# Side-chain swaps at an antibody interface with enzymatic polyprotein endonuclease reverse

The target is enzymatic polyprotein endonuclease reverse, or one domain of it: MTAPVLKYPDFNEEFKVNTDASDYAIGAVLSQKPVGNNRPIAYASRVLSRAEQNYKTTEKELLAIVWAVKHFRPYVYGTKFKIISDHKPLIWLFNVNDPGSRLIRWRLKLEEYDYEIIHKAG

Starting antibody Fv: VH: EVQLVESGGNLVQPGGSLRLSCEVSGFTDSNDILSWVRQAPGQGLEWLSIIADDSLIRYAESVKDRFTISRPDSKNTLYLQMNSLRAEDTGTYFCARIEVEEGHGMDVWGQGTTVTVSS VL: DIQMTQSPSSLSASVGDRVTITCQASQDVGSNLNWYQQKPGKAPKLLIYGASNLHTGVSSKFSGSGSGTHFTLTISSLQPEDIATYYCQQFKHVPLSFGGGTKVEIK

In silico complex, binder last:
């Protein structure tokens, strides 16, 4: 069996959202960290629109985050959770105020959530 | 043990152009965030530019229309194209890596390359 | 742009002295402040990141504190190898501005 079995959420445990982007699609996994075991709760993906396929790499990666957090809102809203990315430029984008960046508008969509973004090499 | 080595510093006349290179060696990530910083003789450090990827490039206002940072698809070399050089561009130019996992410090620096703009 | 003001611009102290250098930001930068050491003729070296975190391989004689607009670098016991210029740098806002530096000498 190569795919993990989905688990019930434990709302006393911190959620994690892993995201990725490709030229054609974005994806995310909602999980919780069990000691010694992965605990996947839900998977989601969608195909990028024609306009979205023309976004630059960092734009697609940020879109994946914004979309995933909105998609998993019933699990993550009102509690602290982690967003995990292997795209280092996003870490910089989330920590530095860059008034010329149009990507800041997308970041503002996350303001109502209590998250921490973490780099993890792919 | 990431290492950065700058090259291309030279004597150039005002209005001239110069291209600096920064060779990156050791364990590197194509997503590493790189920056140029300069230091005029006897003066402090001045941040010039950062490149995070093809969509995240920023410049200090003092160089914005004259300098271009680039990093070809290969992650081995960072460039700084300097045009319309002025006497105040004289100094030592460093490349540096910005570490993002624990903070945003410039944790690896090259030894610098010297640019002199003089008639 | 955020102006970073370091004080003092230079100082002389005796071997073994506790040395304190300050950095003031013109706007709130939270904990987004780094400290660097630059010895004469050398490239800068990261000492402290995120206001108070010691960079790997850096002597614990260095410590950083502060948040918001006021930051301090402390050298607990000054030694000859600490002769250098020390710079703060904020990384909250582009441009990623450095302070003017504090030159530390031994008397």
């Amino acid at each position: 069996m190569t795919a993990p079995v989905l688990k019930y959420p434990d709302f006393n445990e911190e959620f994690k959202v892993n995201t990725d982007a490709s030229d054609y699609a974005i994806g995310a996994v909602l999980s919780q960290k069990p000691v010694g075991n992965n605990r996947p709760i839900a998977y989601a993906s969608r195909v990028l629109s024609r306009a979205e396929q023309n976004y630059k790499t960092t734009e697609k990666e940020l879109l994946a985050i914004v979309w995933a957090v909105k998609h998993f809102r019933p699990y993550v809203y009102g509690t602290k959770f982690k967003i995990i990315s292997d795209h280092k430029p996003l870490i910089w984008l989330f920590n530095v105020n860059d008034p010329g960046s149009r990507l800041i508008r997308w970041r503002l969509k996350l303001e109502e959530y209590d998250y921490e973004i973490i780099h993890k090499a792919g | 043990e990431v290492q950065l080595v700058e090259s291309g510093g030279n004597l150039v006349q005002p209005g001239g152009s110069l291209r600096l290179s920064c060779e990156v060696s050791g364990f590197t990530d194509s997503n590493d965030i790189l920056s140029w910083v300069r230091q005029a003789p006897g003066q402090g450090l001045e941040w010039l530019s950062i490149i995070a990827d093809d969509s995240l490039i920023r410049y200090a206002e003092s160089v914005k229309d004259r300098f271009t940072i680039s990093r070809p698809d290969s992650k081995n070399t960072l460039y700084l194209q300097m045009n319309s050089l002025r006497a105040e561009d004289t100094g030592t130019y460093f490349c540096a890596r910005i570490e993002v996992e624990e903070g945003h410090g410039m944790d690896v620096w090259g030894q610098g390359t010297t640019v002199t703009v003089s008639s | 742009d955020i102006q970073m003001t370091q004080s003092p611009s230079s100082l002389s102290a005796s071997v073994g002295d506790r040395v304190t250098i300050t950095c003031q930001a013109s706007q709130d930068v939270g904990s987004n402040l780094n400290w660097y050491q630059q010895k004469p003729g050398k490239a800068p070296k990261l000492l402290i990141y995120g206001a108070s975190n010691l960079h790997t391989g850096v002597s614990s004689k260095f410590s950083g504190s502060g948040s918001g607009t006021h930051f301090t670098l402390t050298i607990s016991s000054l030694q000859p190898e600490d002769i250098a210029t020390y710079y703060c740098q904020q990384f909250k806002h582009v441009p990623l501005s450095f302070g003017g530096g504090t030159k530390v000498e031994i008397k």

All structures and effects described here come from a structural model and, though plausible, are untested predictions.

## Loops around target Trp92 and Pro89

The first design combines H:R58Y, H:H104D and L:K92R and is expected to enhance affinity. (H: and L: mark the antibody's heavy and light chains, target residues are unprefixed, and each chain is numbered sequentially.) H:Arg58 forms a salt bridge with Asp98, whereas H:Tyr58 lies against Trp92 and Pro99 and hydrogen-bonds to the Pro99 backbone, suggesting that these rings suit an aromatic partner. H:Asp104 hydrogen-bonds to Asn95, where histidine rests against Asn95 and Trp92, and L:Arg92 keeps the backbone bond to Asn97. No swap can be credited alone, and all three enter the parent sequence, the best design so far.

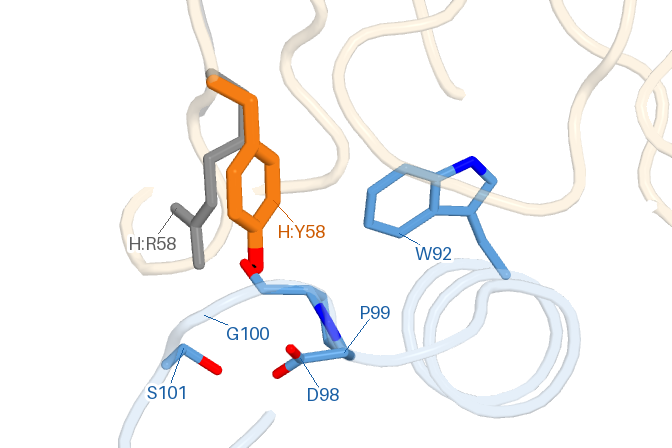
H:R58Y beside target Trp92, Asp98 and Pro99, with the old side chain gray, the new one orange and target residues blue. Here and below, any dashes link polar atoms that lie close in one sampled model; the text counts only contacts that most of the models share.

Adding H:A52K and H:V100F is expected to reduce affinity sharply. In the parent sequence, H:Ala52 meets Pro89 and Trp92, while H:Val100 sits against Lys88, Ile91 and Trp92. The variant cannot be placed reliably, but a charge or a bulky ring may fit poorly on this largely nonpolar surface.

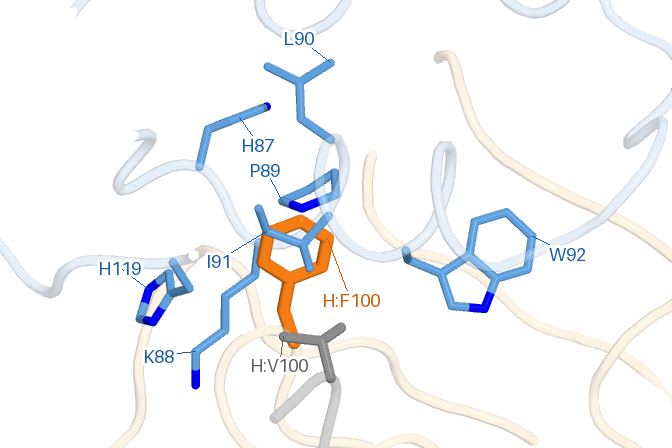
H:V100F overlaid on the parent pose, near target Lys88, Ile91 and Trp92.

Together, H:N31Y, H:D53E and L:R92H are expected to hurt. H:Tyr31 reaches Thr57 and His87 but gives up asparagine's hydrogen bond to the Asp86 backbone, and L:His92 loses the backbone bond to Asn97. These losses may outweigh the bonds that the longer H:Glu53 adds to the backbone of Thr57 and Thr58.

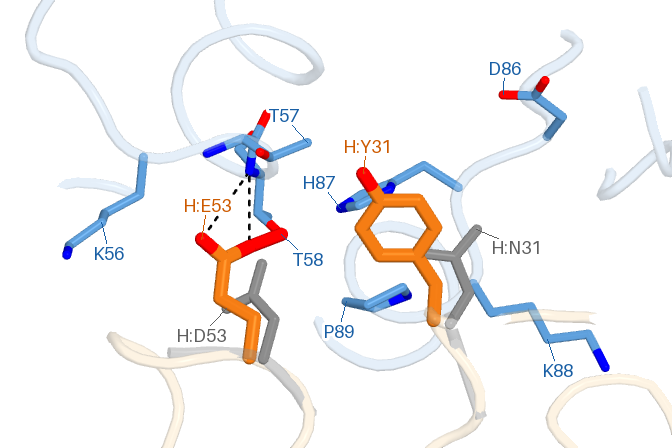
H:N31Y and H:D53E near target Thr57, Thr58, Asp86 and His87.

A design carrying H:I33S, H:D54W and L:R92I is expected to reduce affinity greatly. Its placement is uncertain, leaving only the old contacts as a guide. Serine probably cannot replace the packing of H:Ile33 against Lys88 and Trp92, and tryptophan cannot reproduce the salt bridge from H:Asp54 to Lys56. Isoleucine might also disturb the contact that L:Arg92 makes with Asn97.

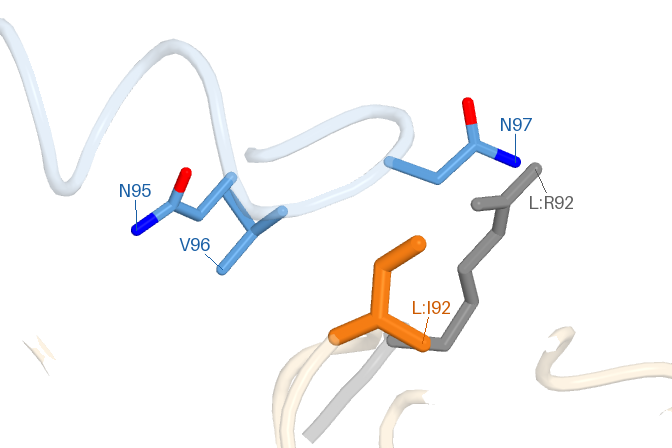
L:R92I superimposed on the parent pose, with target Asn95, Val96 and Asn97.

With H:A52L and H:D104S, affinity is expected to stay about the same, and neither swap is kept. H:Leu52 retains Pro89 and Trp92 and adds Leu93, so size alone seems an unlikely objection to the earlier lysine. H:Ser104 preserves the hydrogen bond to Asn95. A salt bridge from H:Glu99 to Lys88 disappears without evident net cost.

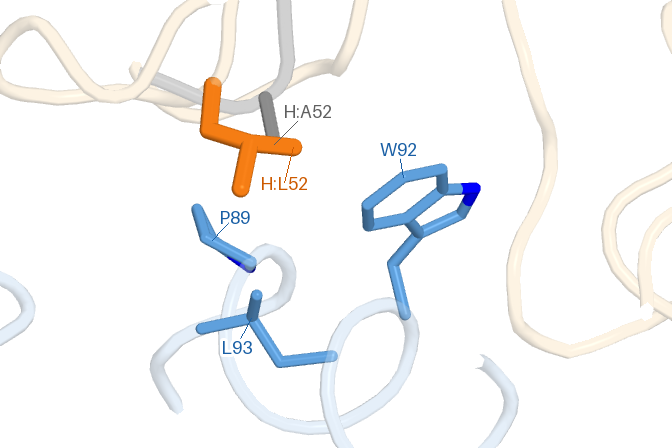
H:A52L with target Pro89, Trp92 and Leu93.

## The CDR3 loops and their neighbors

The pair H:E101D and L:V94I is expected to help, and both join the parent sequence. The shorter H:Asp101 still hydrogen-bonds to His119, while L:Ile94 keeps valine's contact with Trp92 and extends to Val96. Fuller hydrophobic packing is a plausible cause, though the swaps are not tested separately. The gain comes despite a lost salt bridge between H:Asp32 and Lys88.

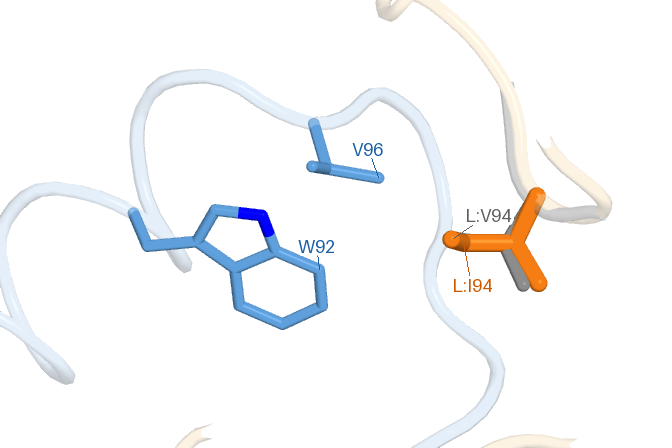
L:V94I beside target Trp92 and Val96.

Introducing H:N31D, H:Y58T and H:V100I is expected to reduce affinity. H:Asp31 gains a hydrogen bond to the Lys88 backbone, and H:Ile100 adds His119 to valine's contacts. However, H:Thr58 only grazes Asp98, abandoning tyrosine's packing against Trp92 and Pro99. Losing that ring may cost more than the new contacts return.

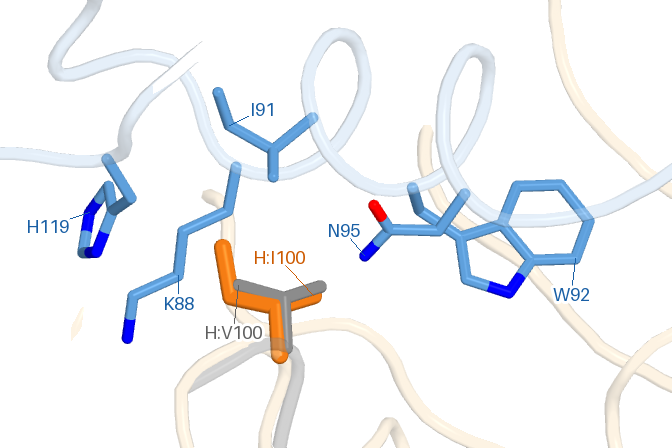
H:V100I among target Lys88, Ile91, Trp92 and His119.

H:Y58V with H:E99W is expected to hurt severely, and the model finds no dependable binding orientation. Valine is probably too short to span Trp92 and Pro99 as H:Tyr58 does. Tryptophan replaces H:Glu99, the charged partner of Lys88, with a large neutral ring that may crowd the loop.

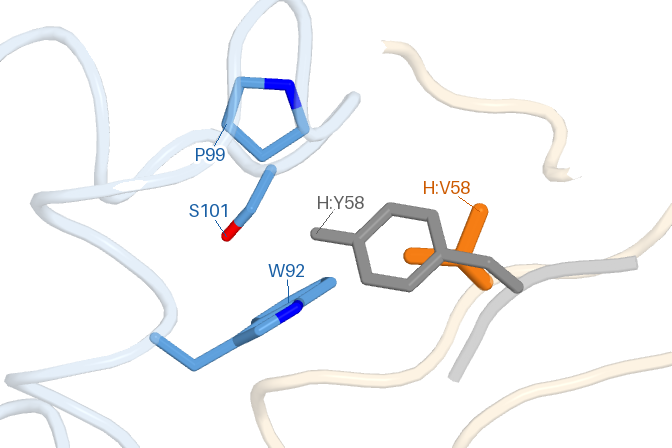
H:Y58V near target Trp92, Pro99 and Ser101.

Combining H:E99D, H:V100M and L:R92S is expected to reduce affinity substantially. No new contacts can be assigned with confidence. Aspartate keeps the charge of H:Glu99 but has less reach toward Lys88, methionine may overfill the H:Val100 site beside Ile91, and serine offers Asn97 less surface than L:Arg92 does.

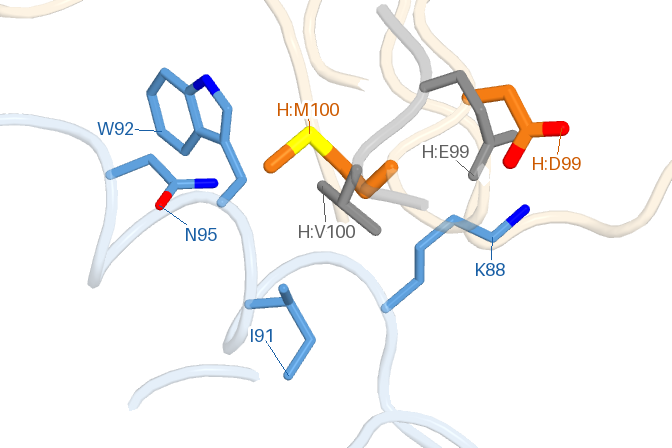
H:V100M and H:E99D with target Lys88, Ile91 and Trp92.

For H:D53T, H:E99R and H:V100L, the expected result is a large loss of affinity. The complex is too uncertain to interpret directly. Arginine could repel Lys88 where H:Glu99 attracts it, leucine changes the shape presented to Ile91 and Trp92, and threonine may not sustain the hydrogen bond from H:Asp53 to Thr58.

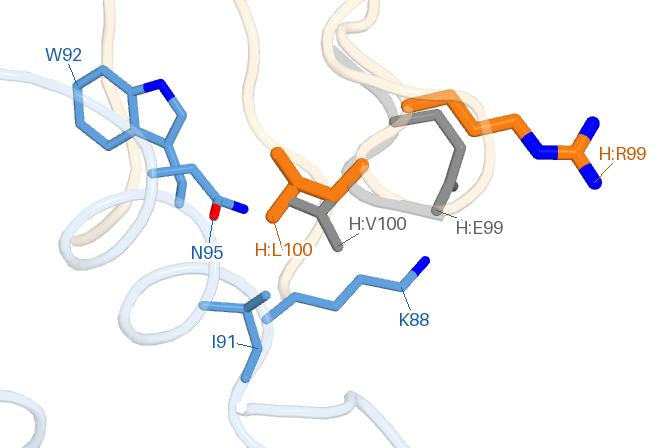
H:V100L and H:E99R with target Lys88, Ile91 and Trp92.

## The light chain near target Asn95

The swaps L:S31T, L:N32R and L:F91V are expected to enhance affinity and are carried forward. L:Asn32 only brushes Asn95, whereas the longer L:Arg32 packs against it, which may explain the benefit. L:Thr31, like the serine before it, makes no consistent target contact, and L:Val91 remains marginal near Val96. Either could still contribute indirectly.

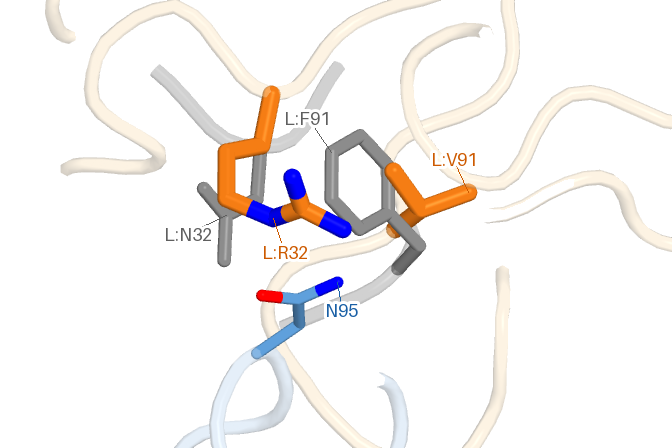
L:N32R and L:F91V beside target Asn95.

## The heavy-chain face and its rim

Affinity is expected to change little with H:D54E, H:I98V and L:N53S, so the parent sequence stands. Either acid at H:54 rests against Lys56, either aliphatic residue at H:98 only skims Trp92, and L:53 makes no lasting contact before or after.

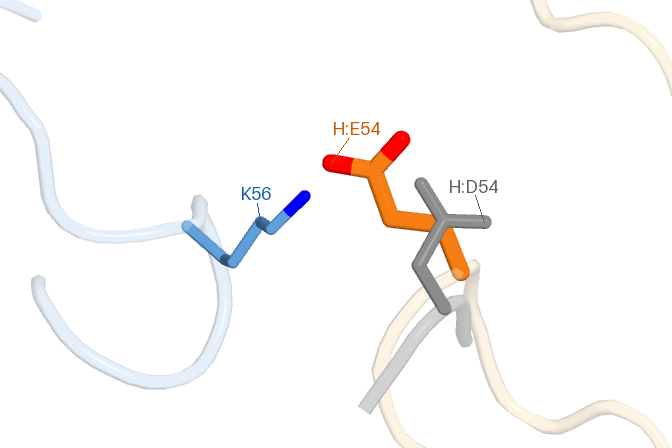
H:D54E next to target Lys56.

A design with H:I33M, H:S55G and H:D104L is expected to hurt considerably. It has no reliable modelled placement. Leucine cannot supply the side-chain hydrogen bond to Asn95 that both aspartate and serine make at H:104. Methionine may fit Lys88 and Trp92 less well than the branched H:Ile33, and glycine may loosen the loop at H:Ser55, which scarcely meets the target.

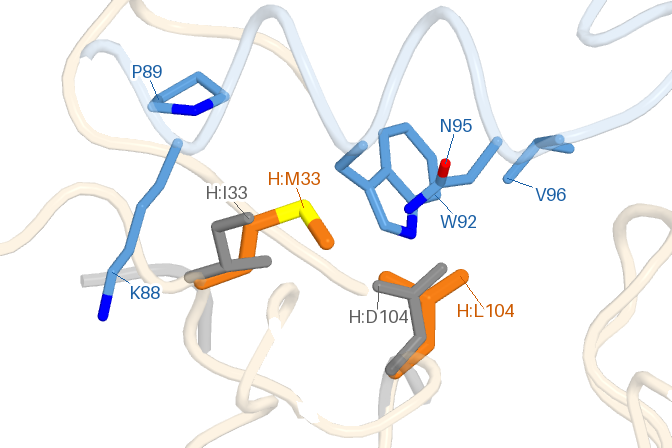
H:D104L and H:I33M overlaid on the parent pose, near target Lys88, Trp92 and Asn95.

Making H:I33Q, H:L56M and H:Y58R is expected to reduce affinity steeply. These swaps alter much of the hydrophobic face: H:Ile33 and H:Tyr58 both meet Trp92, and H:Leu56 covers Pro89, Leu93 and Leu103. No trustworthy arrangement emerges. Since the starting antibody docks with H:Arg58, that reversion alone probably does not explain the whole effect.

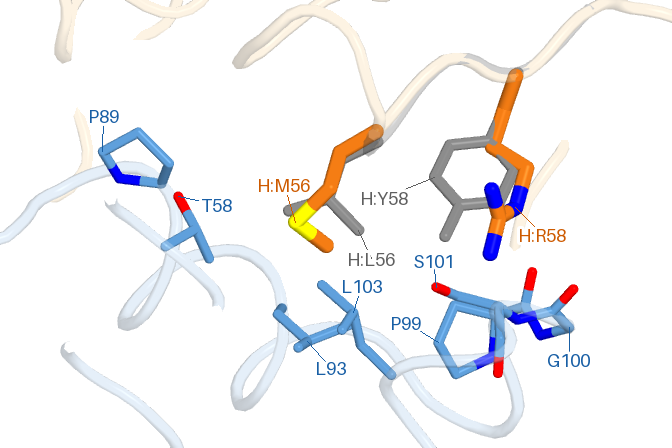
H:L56M and H:Y58R laid onto the parent pose, with target Pro89, Leu93, Pro99 and Leu103.

H:S30K and H:I98V are expected to leave affinity essentially unchanged and are not retained. Neither serine nor lysine at H:30 engages the target steadily, and H:Val98, like isoleucine, lies at the fringe of Trp92.

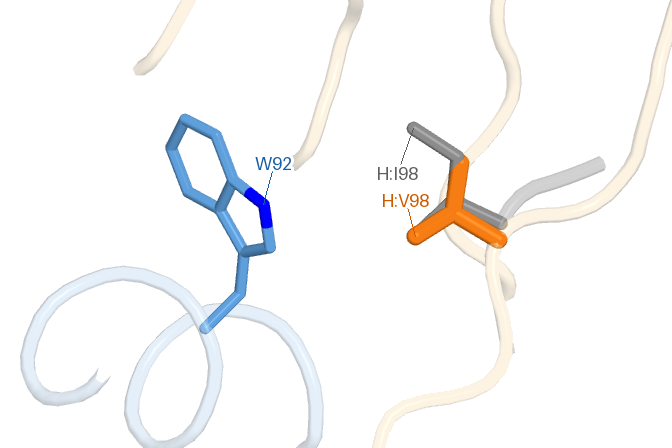
H:I98V near target Trp92.

Pairing H:N31L with the reversion L:V91F is expected to hurt. H:Leu31 contacts Pro89 just as asparagine does, and L:Phe91 loses only a faint contact with Val96. The contacts do not explain this outcome.

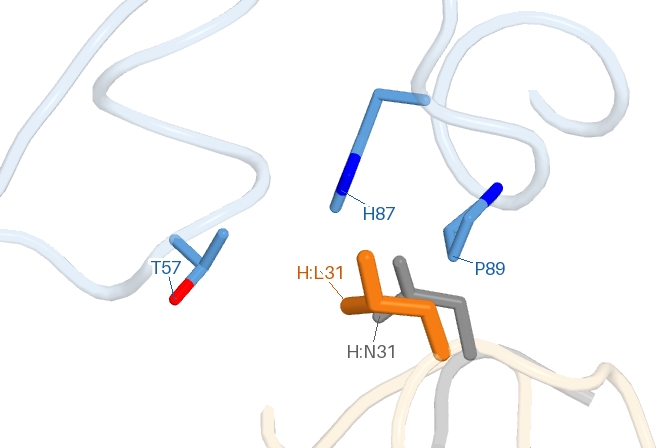
H:N31L with target Thr57, His87 and Pro89.

## The whole interface

The best design carries H:R58Y, H:E101D, H:H104D, L:S31T, L:N32R, L:F91V, L:K92R and L:V94I. Together these swaps are expected to enhance affinity greatly over the starting antibody, although confidence in the modelled interface is only moderate.

Final sequence: VH: EVQLVESGGNLVQPGGSLRLSCEVSGFTDSNDILSWVRQAPGQGLEWLSIIADDSLIYYAESVKDRFTISRPDSKNTLYLQMNSLRAEDTGTYFCARIEVDEGDGMDVWGQGTTVTVSS VL: DIQMTQSPSSLSASVGDRVTITCQASQDVGTRLNWYQQKPGKAPKLLIYGASNLHTGVSSKFSGSGSGTHFTLTISSLQPEDIATYYCQQVRHIPLSFGGGTKVEIK

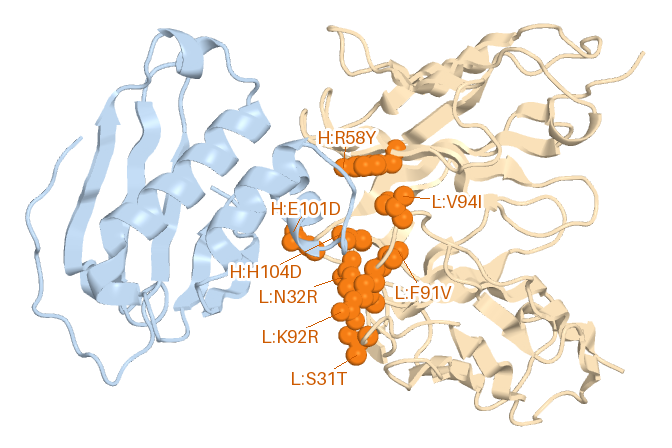
The final complex, with the target pale blue, the antibody pale orange and side chains that differ from the start as orange spheres.

The predictions favor a hydrophobic surface fitted around target Trp92 and Pro89. It uses an aromatic H:Tyr58 reaching Pro99, a compact H:Val100, and the aliphatic H:Ile33, H:Ile50, H:Leu56 and L:Ile94, with alanine or leucine at H:52. Around this core they favor acids at H:53 for Thr58, H:54 for Lys56, H:99 for Lys88 and H:101 for His119. Asn95 appears to suit a small hydrogen-bonding residue at H:104 and the long L:Arg32, while L:Arg92 holds Asn97 through its backbone.

The predictions disfavor designs that remove the H:58 ring, replace H:Asn31, H:Ile33 or H:Glu99, enlarge H:Val100, or put lysine at H:52 or leucine at H:104. Each of these cautions rests on swaps made in combination. The peripheral swaps tried at H:30, H:98 and L:53 appear tolerated but bring no expected gain.